The target was a bacterial DUF3630 family protein, possibly a single domain of it, with this sequence: MGVDHSQSIYLPMSYELVDEVLESWCSAHQLQVSTEYKGEPVRSIQIVGARHSKIQIWVDPVSPAGIVSVHLWDYHSQRKEFSGPVDDLNTLLEEAYQLATKWLDRPKGNR

The starting design was a nanobody (VHH), numbered here sequentially along its chain: QVQLVESGGGSVQAGGSLRLSCAASGNTSSLRSFGWFRQAPGKEREGVAALRRDFGFTYYADSVKGRFTVSLDNAKNTVYLQMNSLKPEDTALYYCAAGPRPAPPGGLPEALFAYWGQGTQVTVSA

This is the structural model for those sequences.
């Protein structure tokens, strides 16, 4: 499902190489992935901590070079990007998760 | 540094169309996301549309989805907002925004856009 209506001969970008890893990883952490937002494909995870703090992790489609990016965002000014070969996706997700738990544990004034 | 200059605003009757343009200059290769925002008199500024350069993903406010289309011409470093089926409620000052951070899914957050234009007025009369 592409967001571009141009007459391109390229195939739409895909989450195919991402989804198996992401599903297993999310299951292991008891997380749910959102795969759609307002009709557009996404791979987004929200983690809610104590006192309603929130962190978003989202994953891009794999690039033509076989690179995947995992993004971490606190819904404000703090963000981090983890990128590498798609074969490293589980490691990238775990790095993002570990940083996310540290962000969720911070006192409110330290953000 | 990046500068953004909007153009294409004006007055139109309800049901009409306008196309806004936003020309980016300076270090434009660093830009990963573009957005359009609008502010009507007495209202808070709201996000209208966003586009991720690297994957072409687009996001729209519910009030404009199906009527407005955001697009990017990389060769000209220009982002457009095609506005069709305009309503008096679309009357506002429209701002172009851009930044080096990828817009998150569903994201129209002002905080992710580092650069802003000065705005172009759109007036839709009944």
């Amino acid at each position: 499902m592409g967001v571009d209506h141009s007459q391109s001969i390229y195939l739409p970008m895909s989450y195919e190489l991402v989804d198996e890893v992401l599903e297993s990883w999310c299951s292991a952490h008891q997380l749910q992935v959102s795969t759609e937002y307002k009709g557009e494909p996404v791979r987004s995870i929200q983690i809610v901590g104590a006192r309603h703090s929130k962190i978003q992790i989202w994953v891009d489609p794999v690039s033509p070079a076989g690179i995947v990016s995992v993004h971490l965002w606190d819904y404000h000014s703090q963000r981090k990007e983890f990128s590498g070969p798609v074969d490293d996706l589980n490691t990238l997700l775990e790095e993002a998760y570990q940083l996310a738990t540290k962000w969720l544990d911070r006192p409110k004034g330290n953000r | 540094q990046v500068q953004l200059v909007e153009s294409g605003g004006g007055s139109v009757q309800a049901g009409g169309s306008l196309r806004l343009s936003c020309a980016a200059s300076g270090n434009t290769s660093s830009l990963r996301s573009f957005g359009w925002f609008r502010q009507a008199p007495g209202k808070e500024r709201e996000g209208v549309a966003a586009l991720r350069r690297d994957f072409g993903f687009t996001y729209y406010a519910d009030s404009v989805k199906g009527r407005f289309t955001v697009s990017l011409d990389n060769a000209k470093n220009t982002v457009y907002l095609q506005m069709n089926s305009l309503k008096p409620e679309d009357t506002a000052l429209y701002y172009c925004a851009a930044g080096p951070r990828p817009a998150p899914p569903g994201g129209l957050p002002e905080a992710l856009f580092a650069y802003w234009g000065q705005g172009t007025q759109v007036t839709v009369s009944a």

All structures and binding effects described here are model predictions, and experiments might show something different.

The first step made two substitutions in the binder's CDR3, P102A+P109D. Pro102 had only grazed the target's Trp58 and His71, while Pro109 had rested against its Trp73. The pair ranked better than the starting design and became the running best. Ala102 now sat against Trp58, as did the binder's Arg52, whereas Asp109 kept only a faint contact with Trp73. Removing a proline ring may have let the loop settle closer to Trp58, but neither substitution was tested alone, so neither could take the credit.

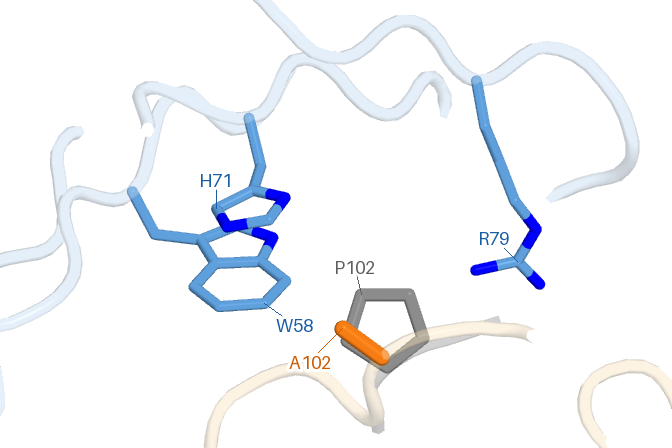
P102A beside the target's Trp58, His71 and Arg79, with the old side chain in gray, the new one in orange and target residues in blue. In every panel, a dashed line is a polar contact in that particular model; the text follows the consensus of the predictions, so the two can differ.

Step two, F55S+G56S, was in CDR2. Phe55 had lain against Asp60 and Pro61 in a target loop, and Gly56 had made no consistent contact. The design ranked far worse than the running best, and the model could no longer place it confidently on the target. Serine offers little of the nonpolar surface of a phenyl ring, which may explain the loss, although replacing the flexible glycine could also have strained the loop.

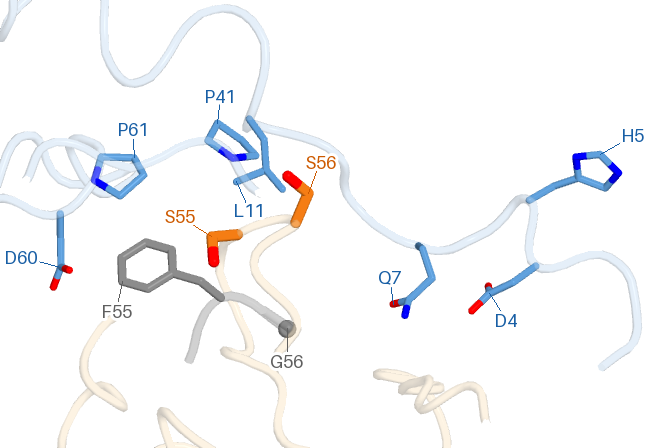
F55S+G56S, shown with target residues including Leu11, Pro41, Asp60 and Pro61.

Back in CDR3, A102L replaced the alanine whose methyl group met the target's Trp58. This substitution was predicted to be severely damaging. No reliable bound arrangement emerged, so there were no new contacts to inspect. Leucine is hydrophobic too, but considerably larger, and the likely reading was that the space beside Trp58 had little room to spare.

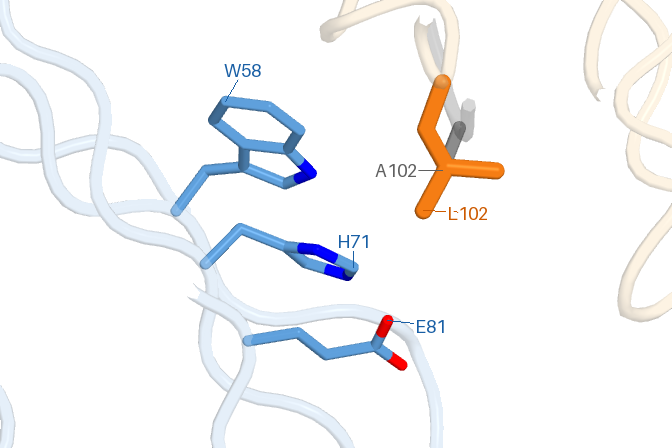
A102L with the target's Trp58, His71 and Glu81.

Step four was A102Y+A103Y. Binder Ala102 had been in close contact with the target's Trp58, and Ala103 had just brushed the same ring. The modelled interface deteriorated sharply, leaving the nanobody's position uncertain. Aromatic rings can stack well with tryptophan, but only where they fit. Crowding at position 102 would agree with the leucine result, though the tyrosine at 103 may have contributed as well.

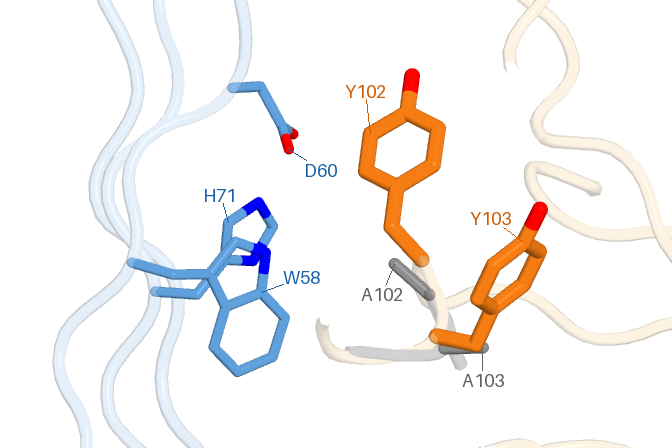
A102Y+A103Y near the target's Trp58, Asp60 and His71.

Next, F57Y added a hydroxyl to a CDR2 ring that had leaned on the target's Pro61. It ranked worse, and the prediction did not settle on a trustworthy complex. A polar group is costly to bury without a hydrogen-bond partner, which might have been the trouble here, but no dependable structure was available to confirm it.

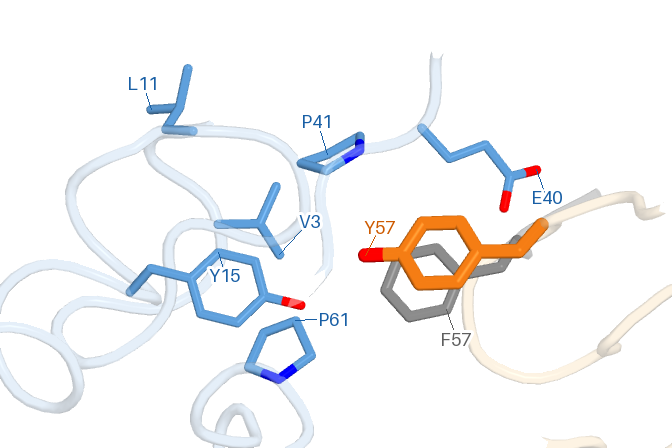
F57Y with target residues including Tyr15, Glu40, Pro41 and Pro61.

In step six, R32D reversed the charge of a CDR1 arginine that had formed a salt bridge with Glu81 on a target strand. The reversal was predicted to be highly damaging, and the binding geometry became uncertain. In the original arrangement, aspartate would have removed an attraction and brought a negative charge toward another, a plausible cause of so large a loss.

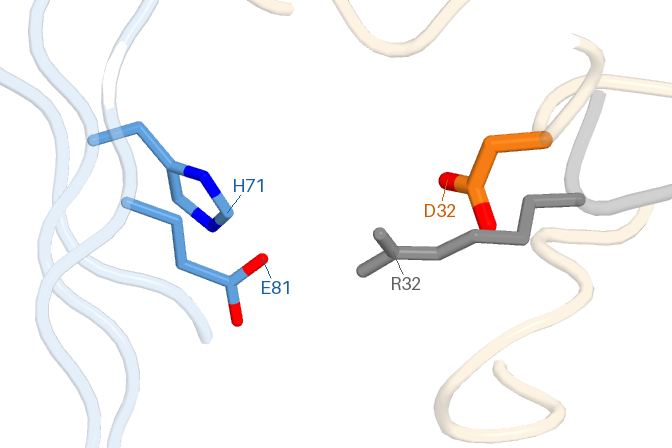
R32D alongside the target's His71 and Glu81.

Step seven tried P104R, at a CDR3 proline nestled against the target's Trp58 and Trp73. The substitution was predicted to be tolerated, with about the same ranking, and the running best stayed as it was. Arg104 contacted both tryptophans, although the binder's Arg52 lost its contact with Trp58. Arginine's long aliphatic stem and flat, positive tip both suit aromatic rings, which probably let it stand in for proline.

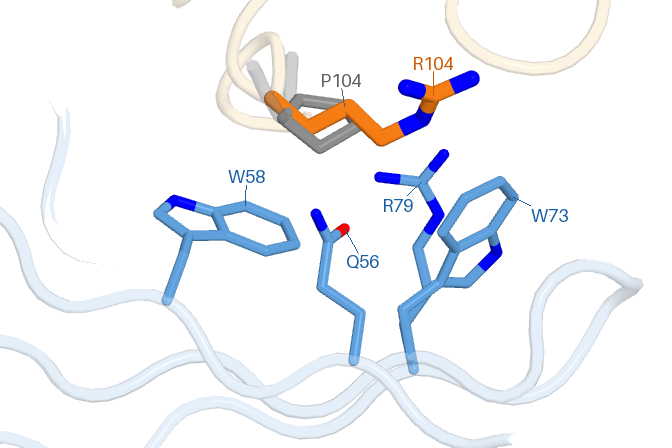
P104R among the target's Gln56, Trp58, Trp73 and Arg79.

Then came G99D, near the beginning of CDR3, where glycine had had no lasting contact with the target. The modelled interface improved greatly, and this design became the running best. Asp99 formed a salt bridge with the target's Arg79. Around it, the binder's Arg101 hydrogen-bonded to the backbone of target Ser77, the backbone of Ala102 hydrogen-bonded to Arg79, and Asp109 closed in on Trp73. Only the contact of Arg52 with Trp58 was lost.

The likely explanation lay in the charges. In the starting design, the target's Arg79 had sat close to the binder's Arg101, positive beside positive. An aspartate gave Arg79 an oppositely charged partner and may have eased that repulsion, helping the rest of the loop to seat itself.

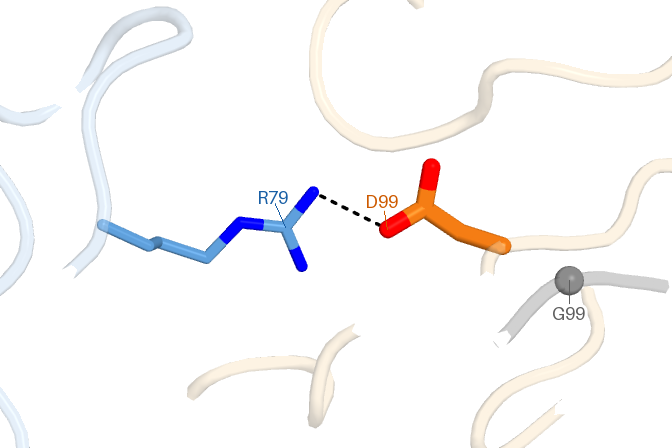
G99D and the target's Arg79.

Step nine combined R32M in CDR1 with G106A in CDR3, written R32M+G106A. Arg32 had been paired with the target's Glu81, and Gly106 had only skimmed its Tyr37. This design ranked worse than the running best. Ala106 made fuller contact with Tyr37, but Met32 found no steady partner. The binder also lost the hydrogen bond from Arg101 to Ser77 and a contact between its Ala111 and the target's His76. Losing the salt bridge was a likely cause, consistent with R32D, though the alanine's share could not be separated out.

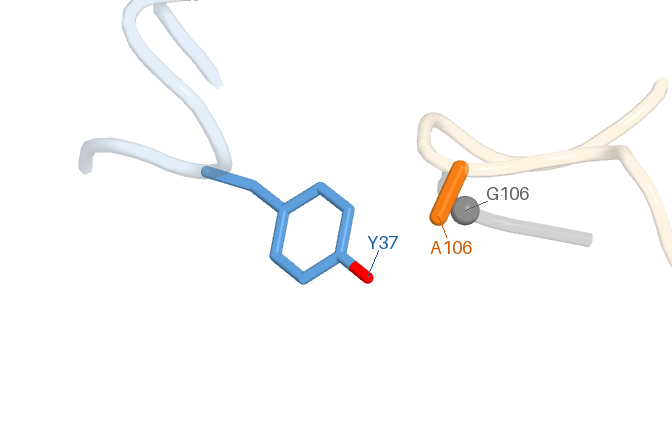
G106A next to the target's Tyr37.

In CDR2, R52H replaced the arginine that had made a salt bridge with the target's Asp60. The substitution was predicted to be damaging. His52 scarcely reached Asp60. Histidine is shorter than arginine and mostly uncharged at neutral pH, so it probably lacked both the length and the charge that this loop aspartate called for.

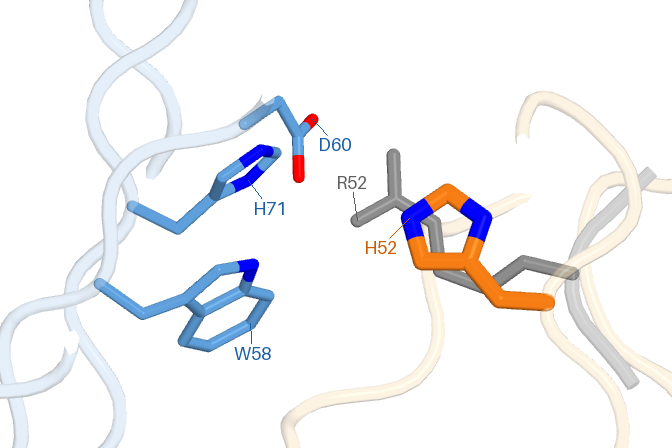
R52H with the target's Trp58, Asp60 and His71.

Step eleven was F55I+P105Y. In the running best, Phe55 of CDR2 had covered the target's Met13, Asp60 and Pro61, while Pro105 of CDR3 had fitted against Val42 and Trp58. The pair ranked far worse. Ile55 retained only Met13, whereas Tyr105 kept both of the proline's partners. Elsewhere, the binder's Arg101, Asp109 and Ala111 lost their respective contacts with the target's Ser77, Trp73 and His76. Isoleucine may have been too compact to span the patch that the ring had covered, or the bulky tyrosine may have displaced CDR3; the paired test left both possibilities open.

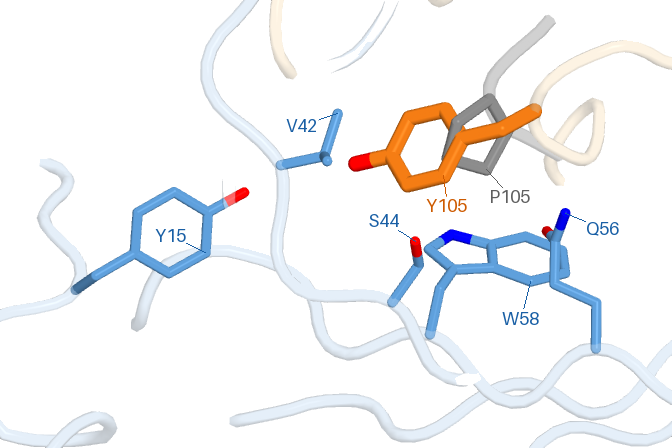
P105Y surrounded by the target's Tyr15, Val42, Ser44, Gln56 and Trp58.

Step twelve, P104G+P105S, removed two adjacent CDR3 prolines. Pro104 had been in contact with the target's Trp58 and Trp73, and Pro105 with Val42 and Trp58. The ranking was essentially unchanged, and the prolines were kept. Gly104 made only glancing contact with Tyr37 and Trp58, while Ser105 stayed against Val42 and hydrogen-bonded to the target's Ser44. The binder's Tyr59 gained contacts with target Tyr37 and Glu40, and its Lys65 formed a salt bridge with Glu40. In exchange, the salt bridge from binder Asp62 to target Lys38 disappeared, along with the contacts of Arg101 with Ser77 and Ala111 with His76. The gains and losses apparently balanced.

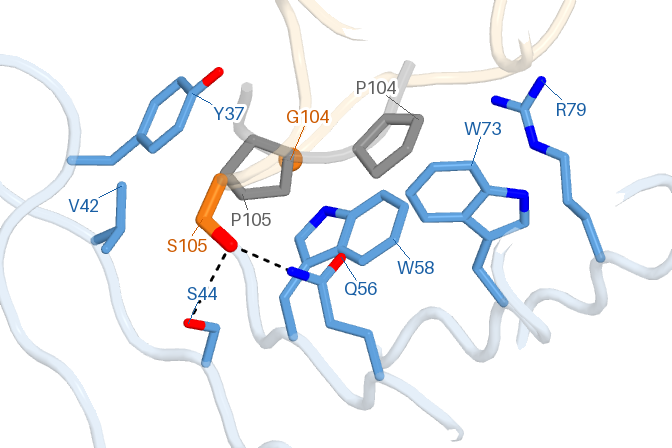
P104G+P105S with target residues including Tyr37, Val42, Ser44, Trp58 and Trp73.

The following step, A103I, enlarged a CDR3 alanine that had lightly touched the target's Trp58 and Arg79. It was predicted to be advantageous and was carried forward as the running best. Ile103 touched the same residues just as lightly, so the contacts did not explain the gain. One possibility was that the branched side chain restricted the backbone and steadied the loop.

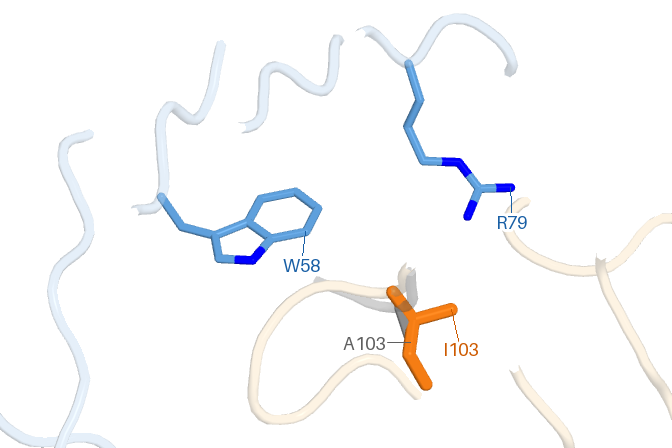
A103I near the target's Trp58 and Arg79.

Step fourteen introduced P104E, again at the proline lying against the target's Trp58 and Trp73. The design ranked far below the running best. Glu104 contacted and hydrogen-bonded to the target's Gln56 and stayed on Trp58, but left Trp73. The binder's Tyr59 gained a contact with target Glu40, while Phe55 came off Pro61 and Asp62 lost its salt bridge with Lys38. Since arginine had been tolerated here, as had glycine alongside Ser105, the loss of proline was an unlikely explanation by itself. More probably, a carboxylate was poorly suited to the electron-rich tryptophan rings and shifted the nanobody.

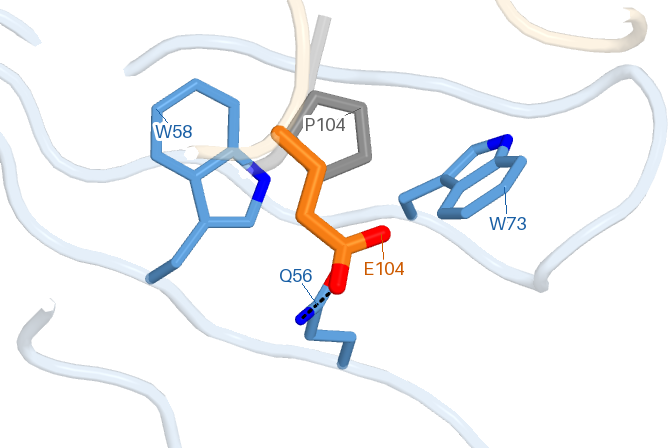
P104E with the target's Gln56, Trp58 and Trp73.

With I103R, a positive side chain replaced the CDR3 isoleucine at the fringe of the target's Trp58 and Arg79. The modelled interface deteriorated. Arg103 made the same marginal contacts, and the binder's Tyr59 picked up one with target Lys38, so the contacts alone gave no clear reason. Extra positive charge near Arg79 may have been unfavorable, or the benefit of isoleucine may simply have been lost.

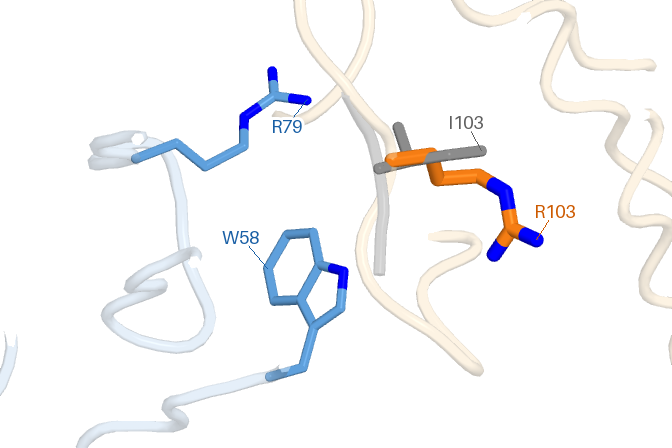
I103R beside the target's Trp58 and Arg79.

Step sixteen, L112D, changed a CDR3 leucine that had pressed against the target's Trp73 and Arg79 while hydrogen-bonding to Arg79 through its backbone. The substitution was predicted to be very damaging. Asp112 preserved the backbone hydrogen bond but neither side-chain contact, and it formed no salt bridge with Arg79. The binder's Asp109 also left Trp73, and its Asp62 separated from Lys38. This position seemed to need nonpolar bulk, even with a positive target residue close by.

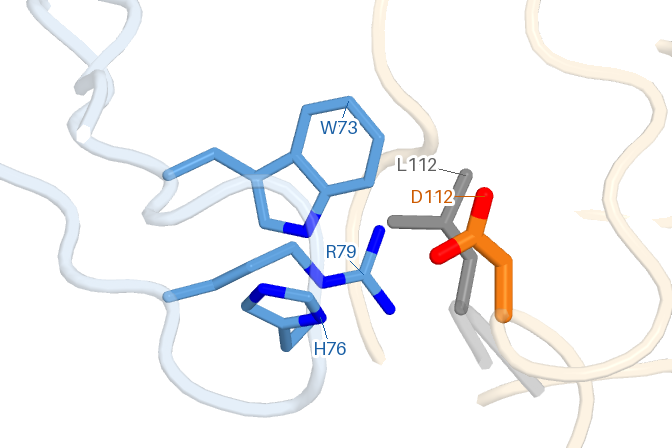
L112D with the target's Trp73, His76 and Arg79.

The best design overall came from step thirteen and carried G99D+P102A+A103I+P109D, all in CDR3. It ranked far better than the start and had a confidently predicted interface.

Its sequence was: QVQLVESGGGSVQAGGSLRLSCAASGNTSSLRSFGWFRQAPGKEREGVAALRRDFGFTYYADSVKGRFTVSLDNAKNTVYLQMNSLKPEDTALYYCAADPRAIPPGGLDEALFAYWGQGTQVTVSA

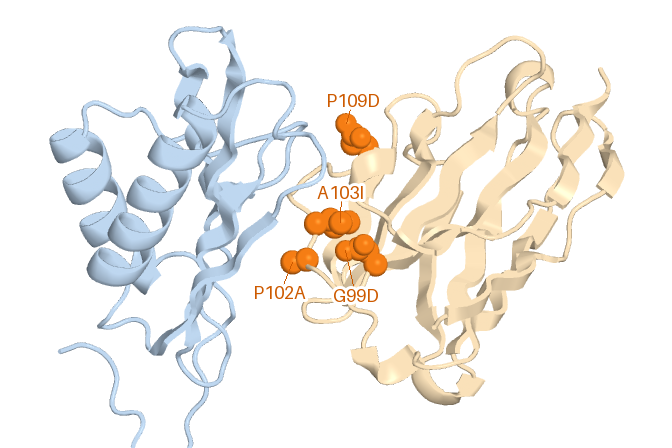
The whole final complex, with the target in pale blue, the binder in pale orange and the side chains that differ from the start as orange spheres.

Taken together, the predictions favored a binder that covered the target's strand residues Trp58 and Trp73 and matched the charges around them. That meant an aspartate at binder position 99 for the target's Arg79, and arginines at 32 and 52 for its Glu81 and Asp60. The framework added contacts from Asp62 and Lys65 to target Lys38, though neither position was varied.

For the nonpolar contacts, the predictions favored leucine at binder position 112 against Trp73, a small side chain at 102, isoleucine at 103, and phenylalanines at 55 and 57 over the Pro61 loop, although 55 was only ever changed together with another position. Positions 104 and 105 were more accommodating, with arginine at 104 or a glycine and serine pair matching the prolines. The model disfavored bulk at 102, an added hydroxyl at 57, arginine at 103, loss of the positive charge at 32 or 52, and acidic side chains at 104 or 112 beside the tryptophans.